Interviewer: An exposed phenylalanine on one helix marks this site on the target, a PsbP C-terminal domain-containing protein from Streptomyces.

The target sequence is: MTDSVAGMSYAIPEGWKANDGKDLIQAFTSSIATKGPDGRGGAVVLAGRGGPVAESALRQRAETSARSNAEFFYPDARTTLEESRATKVSGRSAYTVVLSVRDESGRTGRIRLTLVTRSSDQSAFLLGITMSPESTDSGEVDSVLADAALR

The starting 70-residue minibinder is: MLTPKEIFEVFFSLQFALEEGDPEVRKLLEKLEKKFGKPITFESPELKELRRKYRDEFMKEFEKRVGLDP

Predicted starting complex, target first:
């Protein structure tokens, strides 16, 4: 996938369906998704652009955003912080947050967010959502976000 | 009144500070701030209530759009 609006490229794993983000919201400029074996669950990776985020604010922004996405996609779920670390994407300062989530019914999920500085006034993000962290989908989401590049 | 799509546009855009560089997002945010008579941030309780009210409607469209609908 080459997302020229977000200024990012990322892999499309075999069997995943790509979408250019049309007819949803402008914050999500592209996506790739796969369904679980029974047509339920699965995973999605969303890409988009953002505004200015100082390098010193990356951690707080990424952690707050990841938790808010967890609350939205999994209302009333318990979240556990699995990873929170500084990284680089194409040499630019970035931050990765990983949350595991468990809802009241015992369903589990995983959210991975990478927030990257593109310039002094632009950022980009990749948001991976895995409906079953025990499946190979979680590893594919991890690889897609880890191998993403700026364009 | 903002539509469910517009409410989620504001929510996701404020999350990533997109309103700073996007006049369409700024316009939606201003409409919402005029409705409530105060500045609206990502964590504003007014925005949280709107998200809770319209979440299920948005999630149906989101799942359809990204190819996760049943």
């Amino acid at each position: 996938m080459t997302d020229s609006v977000a200024g990012m490229s990322y892999a499309i794993p075999e069997g995943w369906k790509a979408n250019d983000g049309k007819d949803l919201i402008q914050a999500f400029t592209s996506s790739i998704a796969t369904k679980g074996p029974d047509g339920r669950g699965g995973a999605v990776v969303l890409a988009g652009r953002g505004g200015p985020v100082a390098e010193s604010a990356l951690r707080q922004r990424a952690e707050t955003s990841a938790r808010s996405n967890a609350e939205f996609f999994y209302p009333d779920a318990r979240t556990t912080l699995e990873e929170s670390r500084a990284t680089k994407v194409s040499g630019r300062s970035a931050y990765t947050v990983v949350l595991s989530v468990r809802d009241e019914s015992g369903r589990t999920g995983r959210i991975r967010l990478t927030l990257v500085t593109r310039s002094s006034d632009q950022s980009a993000f990749l948001l991976g959502i895995t409906m079953s962290p025990e499946s190979t989908d979680s590893g594919e989401v991890d690889s897609v976000l880890a191998d993403a590049a700026l364009r | 009144m903002l539509t469910p799509k517009e409410i989620f546009e504001v929510f996701f855009s404020l999350q990533f500070a997109l309103e700073e560089g996007d006049p369409e997002v700024r316009k939606l945010l201003e409409k919402l701030e005029k409705k409530f008579g105060k500045p609206i941030t990502f964590e504003s309780p007014e925005l949280k209530e709107l998200r809770r009210k319209y979440r299920d409607e948005f999630m149906k469209e989101f799942e359809k759009r990204v190819g996760l609908d049943p």

How do the two fit together?

Designer: That phenylalanine is the target's F72, surrounded by side chains from the binder's first and third helices. The loop after the first helix lies along target R49 to P52, while the binder's tail reaches target K35. The structures are models, and every effect on binding described here comes from calculation rather than experiment.

Interviewer: What does A17->G do in the binder?

Designer: It is predicted to be helpful. Alanine, just past the first helix, rests against target G51 and shares a backbone hydrogen bond with it. Glycine only grazes that area, and a backbone bond to target R61 shifts from binder L14 to F16. Glycine may let this turn settle more comfortably. The candidate becomes the parent sequence, the best so far and the basis for comparison.

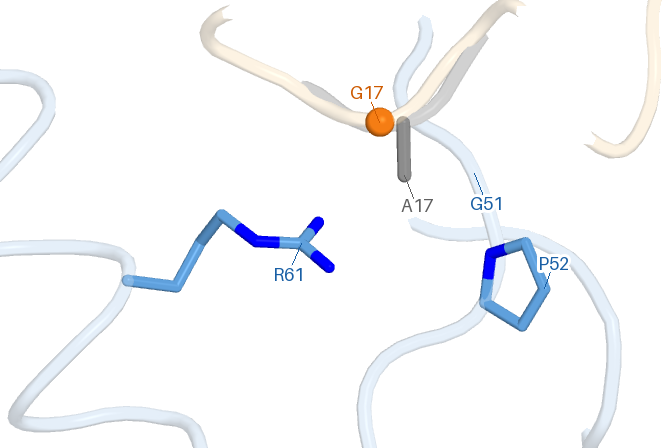
A17->G is shown with the old side chain in gray, the new residue in orange, and target G51, P52 and R61 in blue. Throughout, dashed lines are the polar contacts of just the one model drawn; a bond that most other predictions lack is treated as absent in the text.

Interviewer: And V66->Q, at the end of the third helix?

Designer: Predicted binding is improved. Valine offers only a nonpolar contact with target V44. Glutamine keeps that and hydrogen-bonds to target N19 and S31, so its amide appears to suit the polar edge of these strands. It is carried forward.

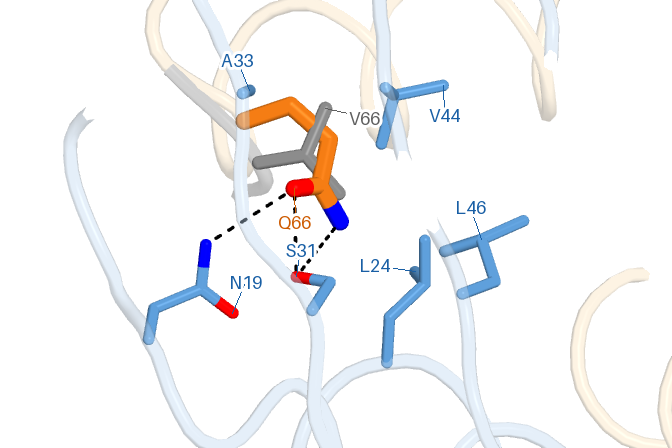
V66->Q is shown near target N19, S31 and V44.

Interviewer: How does K5->L fare in the first helix?

Designer: It is predicted to be harmless, with no gain. Lysine lies against target L24 and I25 and bonds to the backbone of D23, while leucine retains only L24. The lost contacts seem to matter little, and the parent sequence keeps lysine.

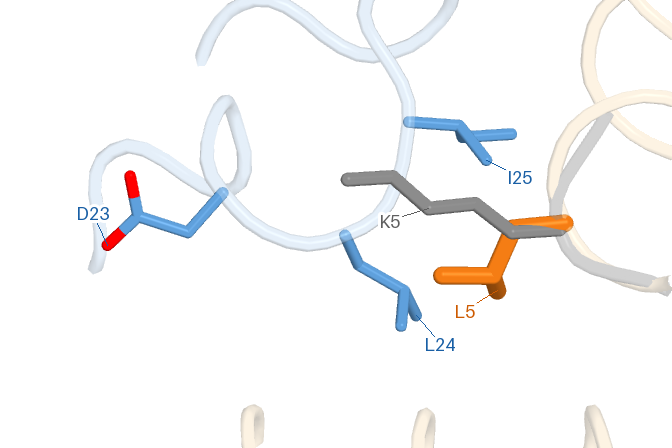
K5->L appears beside target D23, L24 and I25.

Interviewer: What about G67->Q in the tail?

Designer: The predicted effect is negative. Glutamine leans on target K35, which glycine hardly reaches, but binder L68 loses its contact with that lysine and D69 loses its backbone bond to it. Glycine probably permits a bend that positions those neighbours, and it stays.

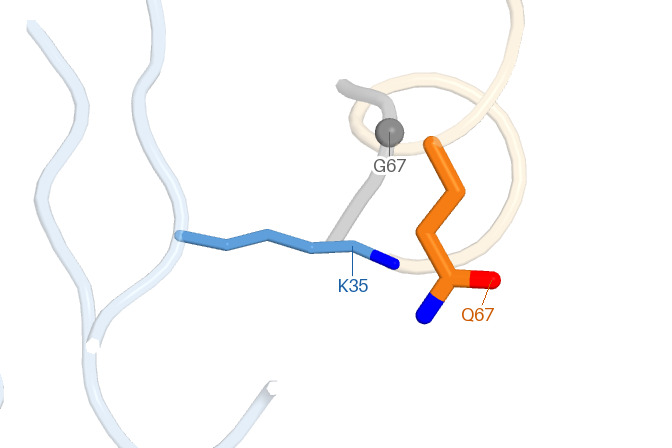
G67->Q is drawn with target K35.

Interviewer: What follows from L18->R, in the loop after the first helix?

Designer: Predicted binding is essentially unchanged. Both side chains lie against target R49 and G50. Arginine brings a positive charge close to R49, but its long stem may stand in for leucine well enough. Leucine remains.

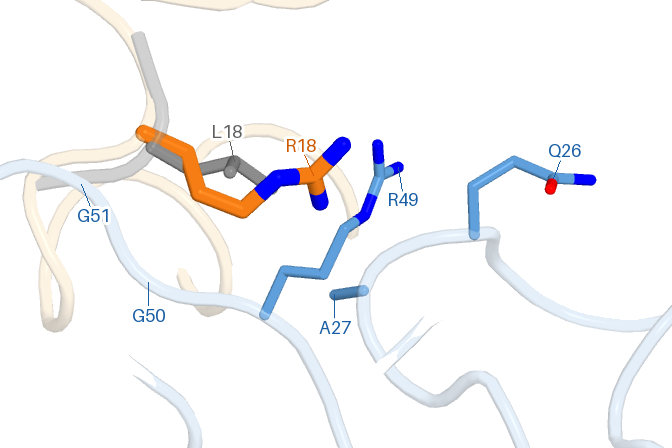
L18->R is shown alongside target R49 and G50.

Interviewer: Back at binder position 66, what does Q66->G do?

Designer: This replacement is predicted to be harmful. Glycine gives up the hydrogen bonds to target N19 and S31 and the contact with V44. The tail finds new contacts with target K35, A43 and V44, apparently without making up the loss.

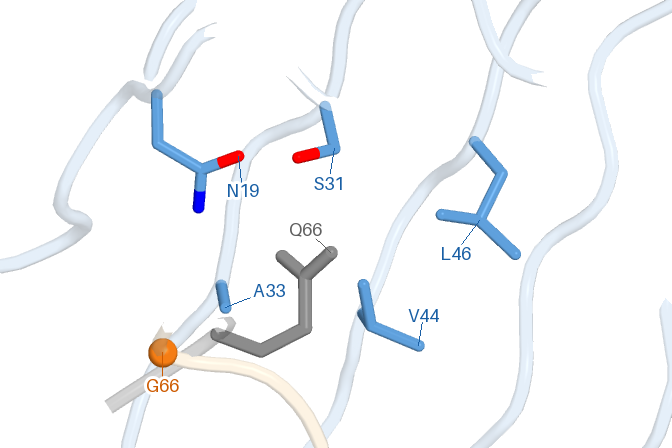
Q66->G appears with target N19, S31, A33 and V44.

Interviewer: And Q66->F?

Designer: Predicted binding is reduced. The ring spreads across target N19, S31, A33, V44 and L46 but cannot make the amide's hydrogen bonds. With valine, glycine and phenylalanine all behind glutamine, polar pairing seems to count for more here than coverage. The parent sequence keeps Q66.

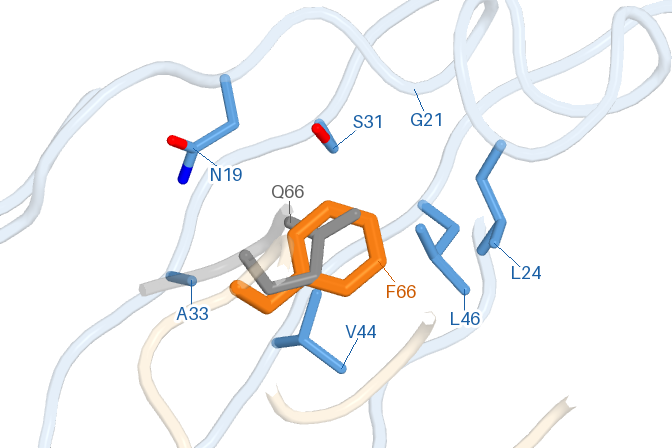
Q66->F is drawn among target N19, S31, A33, V44 and L46.

Interviewer: What happens with G21->I, in the loop following the first helix?

Designer: The predicted effect is positive. The binder's glycine has no lasting partner, whereas isoleucine reaches target R49, G50, G51 and Q122. Binder G17 also gains a backbone hydrogen bond with target G51. The branched side chain plausibly fills vacant space and steadies the loop, and it joins the parent sequence.

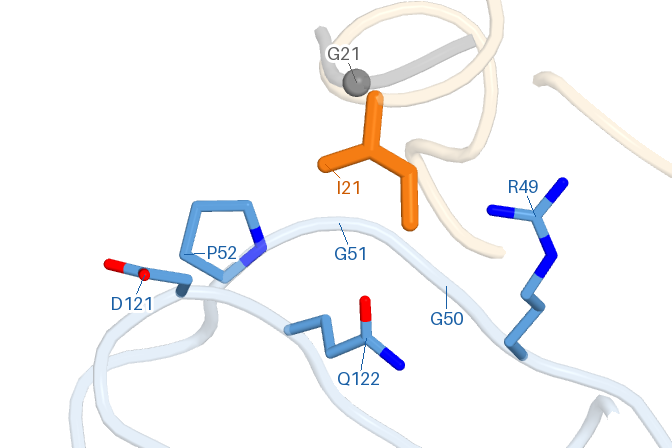
G21->I is shown with target R49, G50, G51 and Q122.

Interviewer: How about F42->Y, in a loop further along?

Designer: It leaves predicted binding about the same. Either ring sits against T64 and S68 on the target helix, and the added hydroxyl gains no evident partner. Phenylalanine is retained.

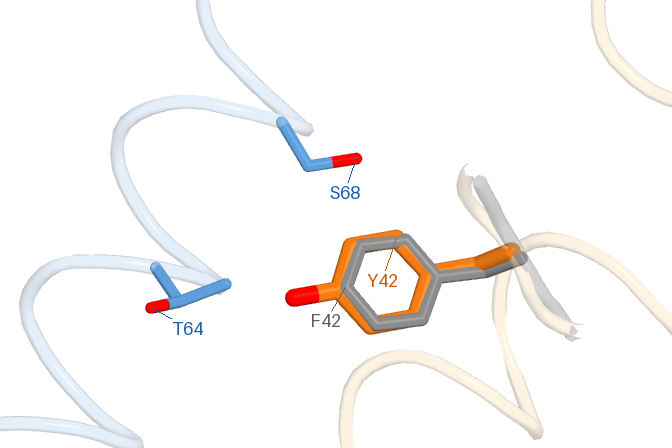
F42->Y appears beside target T64 and S68.

Interviewer: What does the pair F16->I/R51->V do?

Designer: Together they are predicted to be helpful. At the end of the first helix, isoleucine keeps the contact with target F125 and the backbone bond with G51, trading target S65 and L113 for G50. In the third helix, valine meets target F72, where arginine had no stable contact. Binder E20 also gains a salt bridge to target R61. Compact nonpolar side chains may fit both places well, but neither replacement can be credited alone. Both are carried forward.

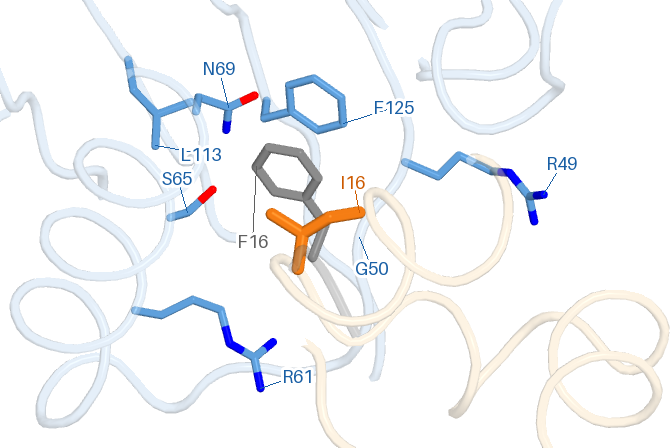
F16->I is shown with target G50, R61, S65, L113 and F125.

Interviewer: What does K5->I do on this parent sequence?

Designer: The predicted effect is neutral. Like leucine earlier, isoleucine touches target L24 and lets go of I25. A more hydrophobic side chain seems to offer nothing here, so lysine stays.

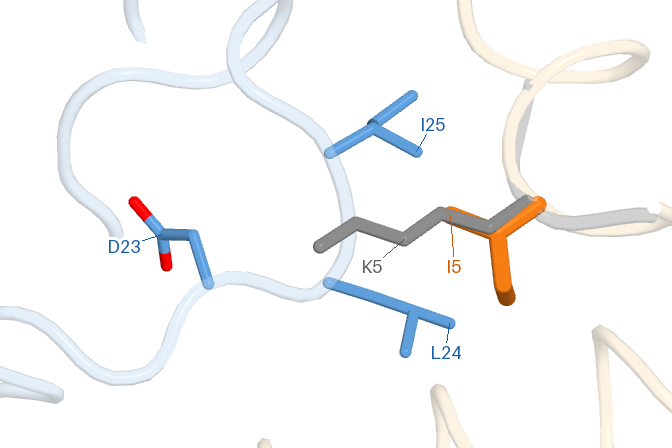
K5->I is drawn near target D23, L24 and I25.

Interviewer: And S13->M/G17->W, in the first helix and the turn beyond it?

Designer: Predicted binding is greatly reduced. Methionine settles on target Q26 and A27, where serine only skimmed A27, and tryptophan reaches target V53, R61 and L115. However, glycine's backbone bond with target G51 disappears, as do the bonds from binder E9 to target A27 and binder I16 to target R61. The bulky ring may displace the turn, though methionine could share the blame. Neither is kept.

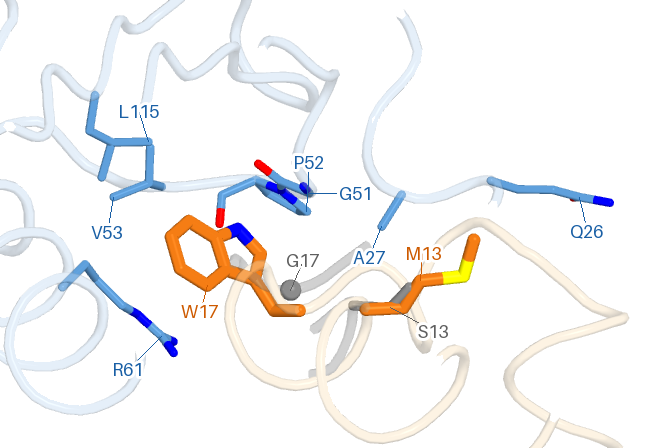
S13->M/G17->W appears with target Q26, A27, G51, V53, R61 and L115.

Interviewer: How does F11->Q, in the first helix, compare?

Designer: It is predicted to be harmful. Glutamine exchanges the ring's contact with target F72 for a hydrogen bond to target S68, and neighbouring binder F12 loses target F72 and F73. The new bond apparently cannot repay the disruption of this aromatic cluster, so F11 remains.

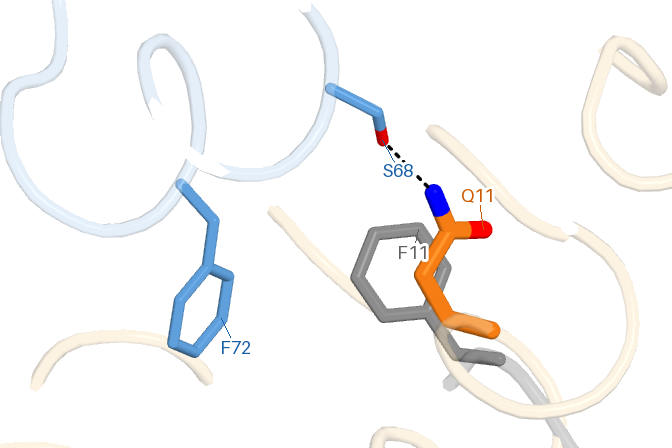
F11->Q is shown beside target S68 and F72.

Interviewer: What about R65->S, late in the third helix?

Designer: Predicted binding is effectively unchanged. Arginine rests on target L24 and bonds through its backbone to target N19, while serine only brushes them. That suggests these contacts are dispensable. The parent sequence stands.

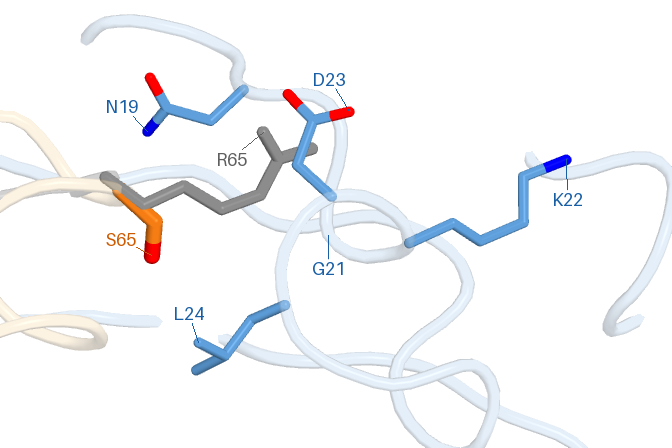
R65->S is drawn with target N19 and L24.

Interviewer: And R65->I?

Designer: This candidate is predicted to be harmless, but no better. Isoleucine lies against target D23 and L24 without the bond to N19. The position seems to accept charged, small polar and nonpolar residues alike, and arginine is left in place.

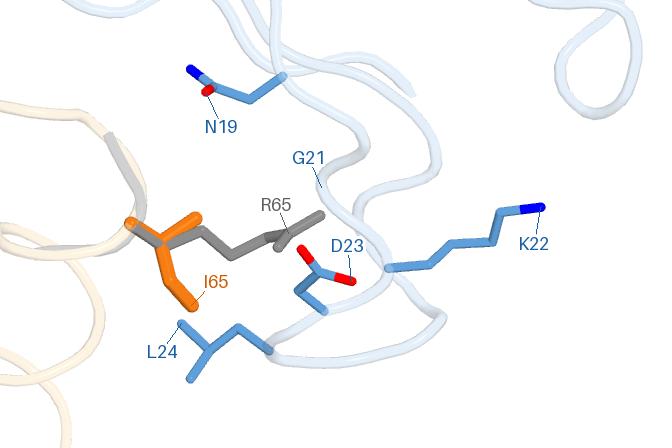
R65->I appears near target N19, D23 and L24.

Interviewer: What does G17->Q do?

Designer: Its predicted effect is negative. Glutamine loses the backbone bond with target G51 and scarcely contacts it. Binder E20 loses its salt bridge to target R61, and binder E9 its bond to target A27. New salt bridges to target E71 and D76 do not appear to compensate. Glycine stays, and its lead over alanine, glutamine and the tryptophan-containing pair suggests that this turn needs its small size or backbone freedom.

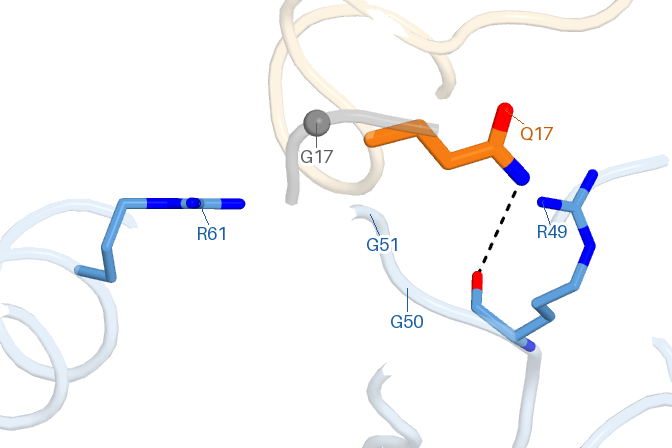
G17->Q is shown with target R49, G50, G51 and R61.

Interviewer: Which candidate is best overall?

Designer: The one carrying F16->I/A17->G/G21->I/R51->V/V66->Q. Its predicted binding is far better than that of the starting design, and its interface is modelled with confidence.

Its sequence is: MLTPKEIFEVFFSLQIGLEEIDPEVRKLLEKLEKKFGKPITFESPELKELVRKYRDEFMKEFEKRQGLDP

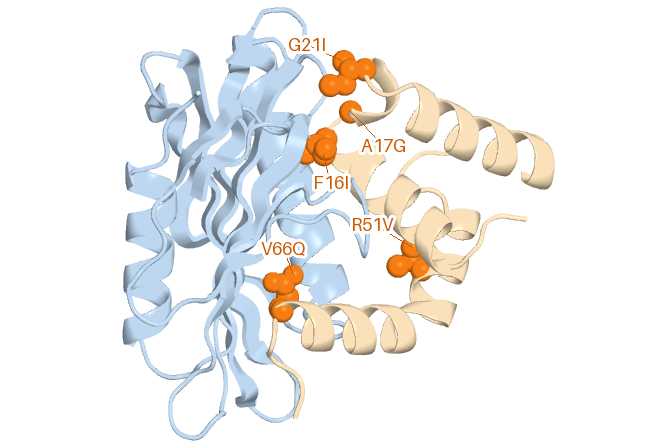
The whole final complex is shown with the target in pale blue, the binder in pale orange, and side chains that differ from the start as orange spheres.

Interviewer: What does this target want from a binder?

Designer: The predictions favor a nonpolar cluster around target F72 and F73, supplied by binder F8, F11, F12, F58 and M59, although only F11 is varied here. Polar contacts border it in the model, with binder E9 bonding to the backbone of target Q26 and A27, and binder Q15 to target S65, S68 and N69.

Along the target stretch from R49 to P52, they favor glycine at binder position 17 and a branched hydrophobic residue, isoleucine, at 21. Binder I16 and V51 are favored as a pair. At binder position 66, the preference is for an amide that can hydrogen-bond near target S31 while resting on V44, followed by glycine at 67.

Binder positions 5, 18, 42 and 65 tolerate the replacements tried, without predicted benefit. The predictions argue against adding a side chain at 17, putting glutamine at 11 or 67, or exchanging the amide at 66 for either bare backbone or nonpolar bulk.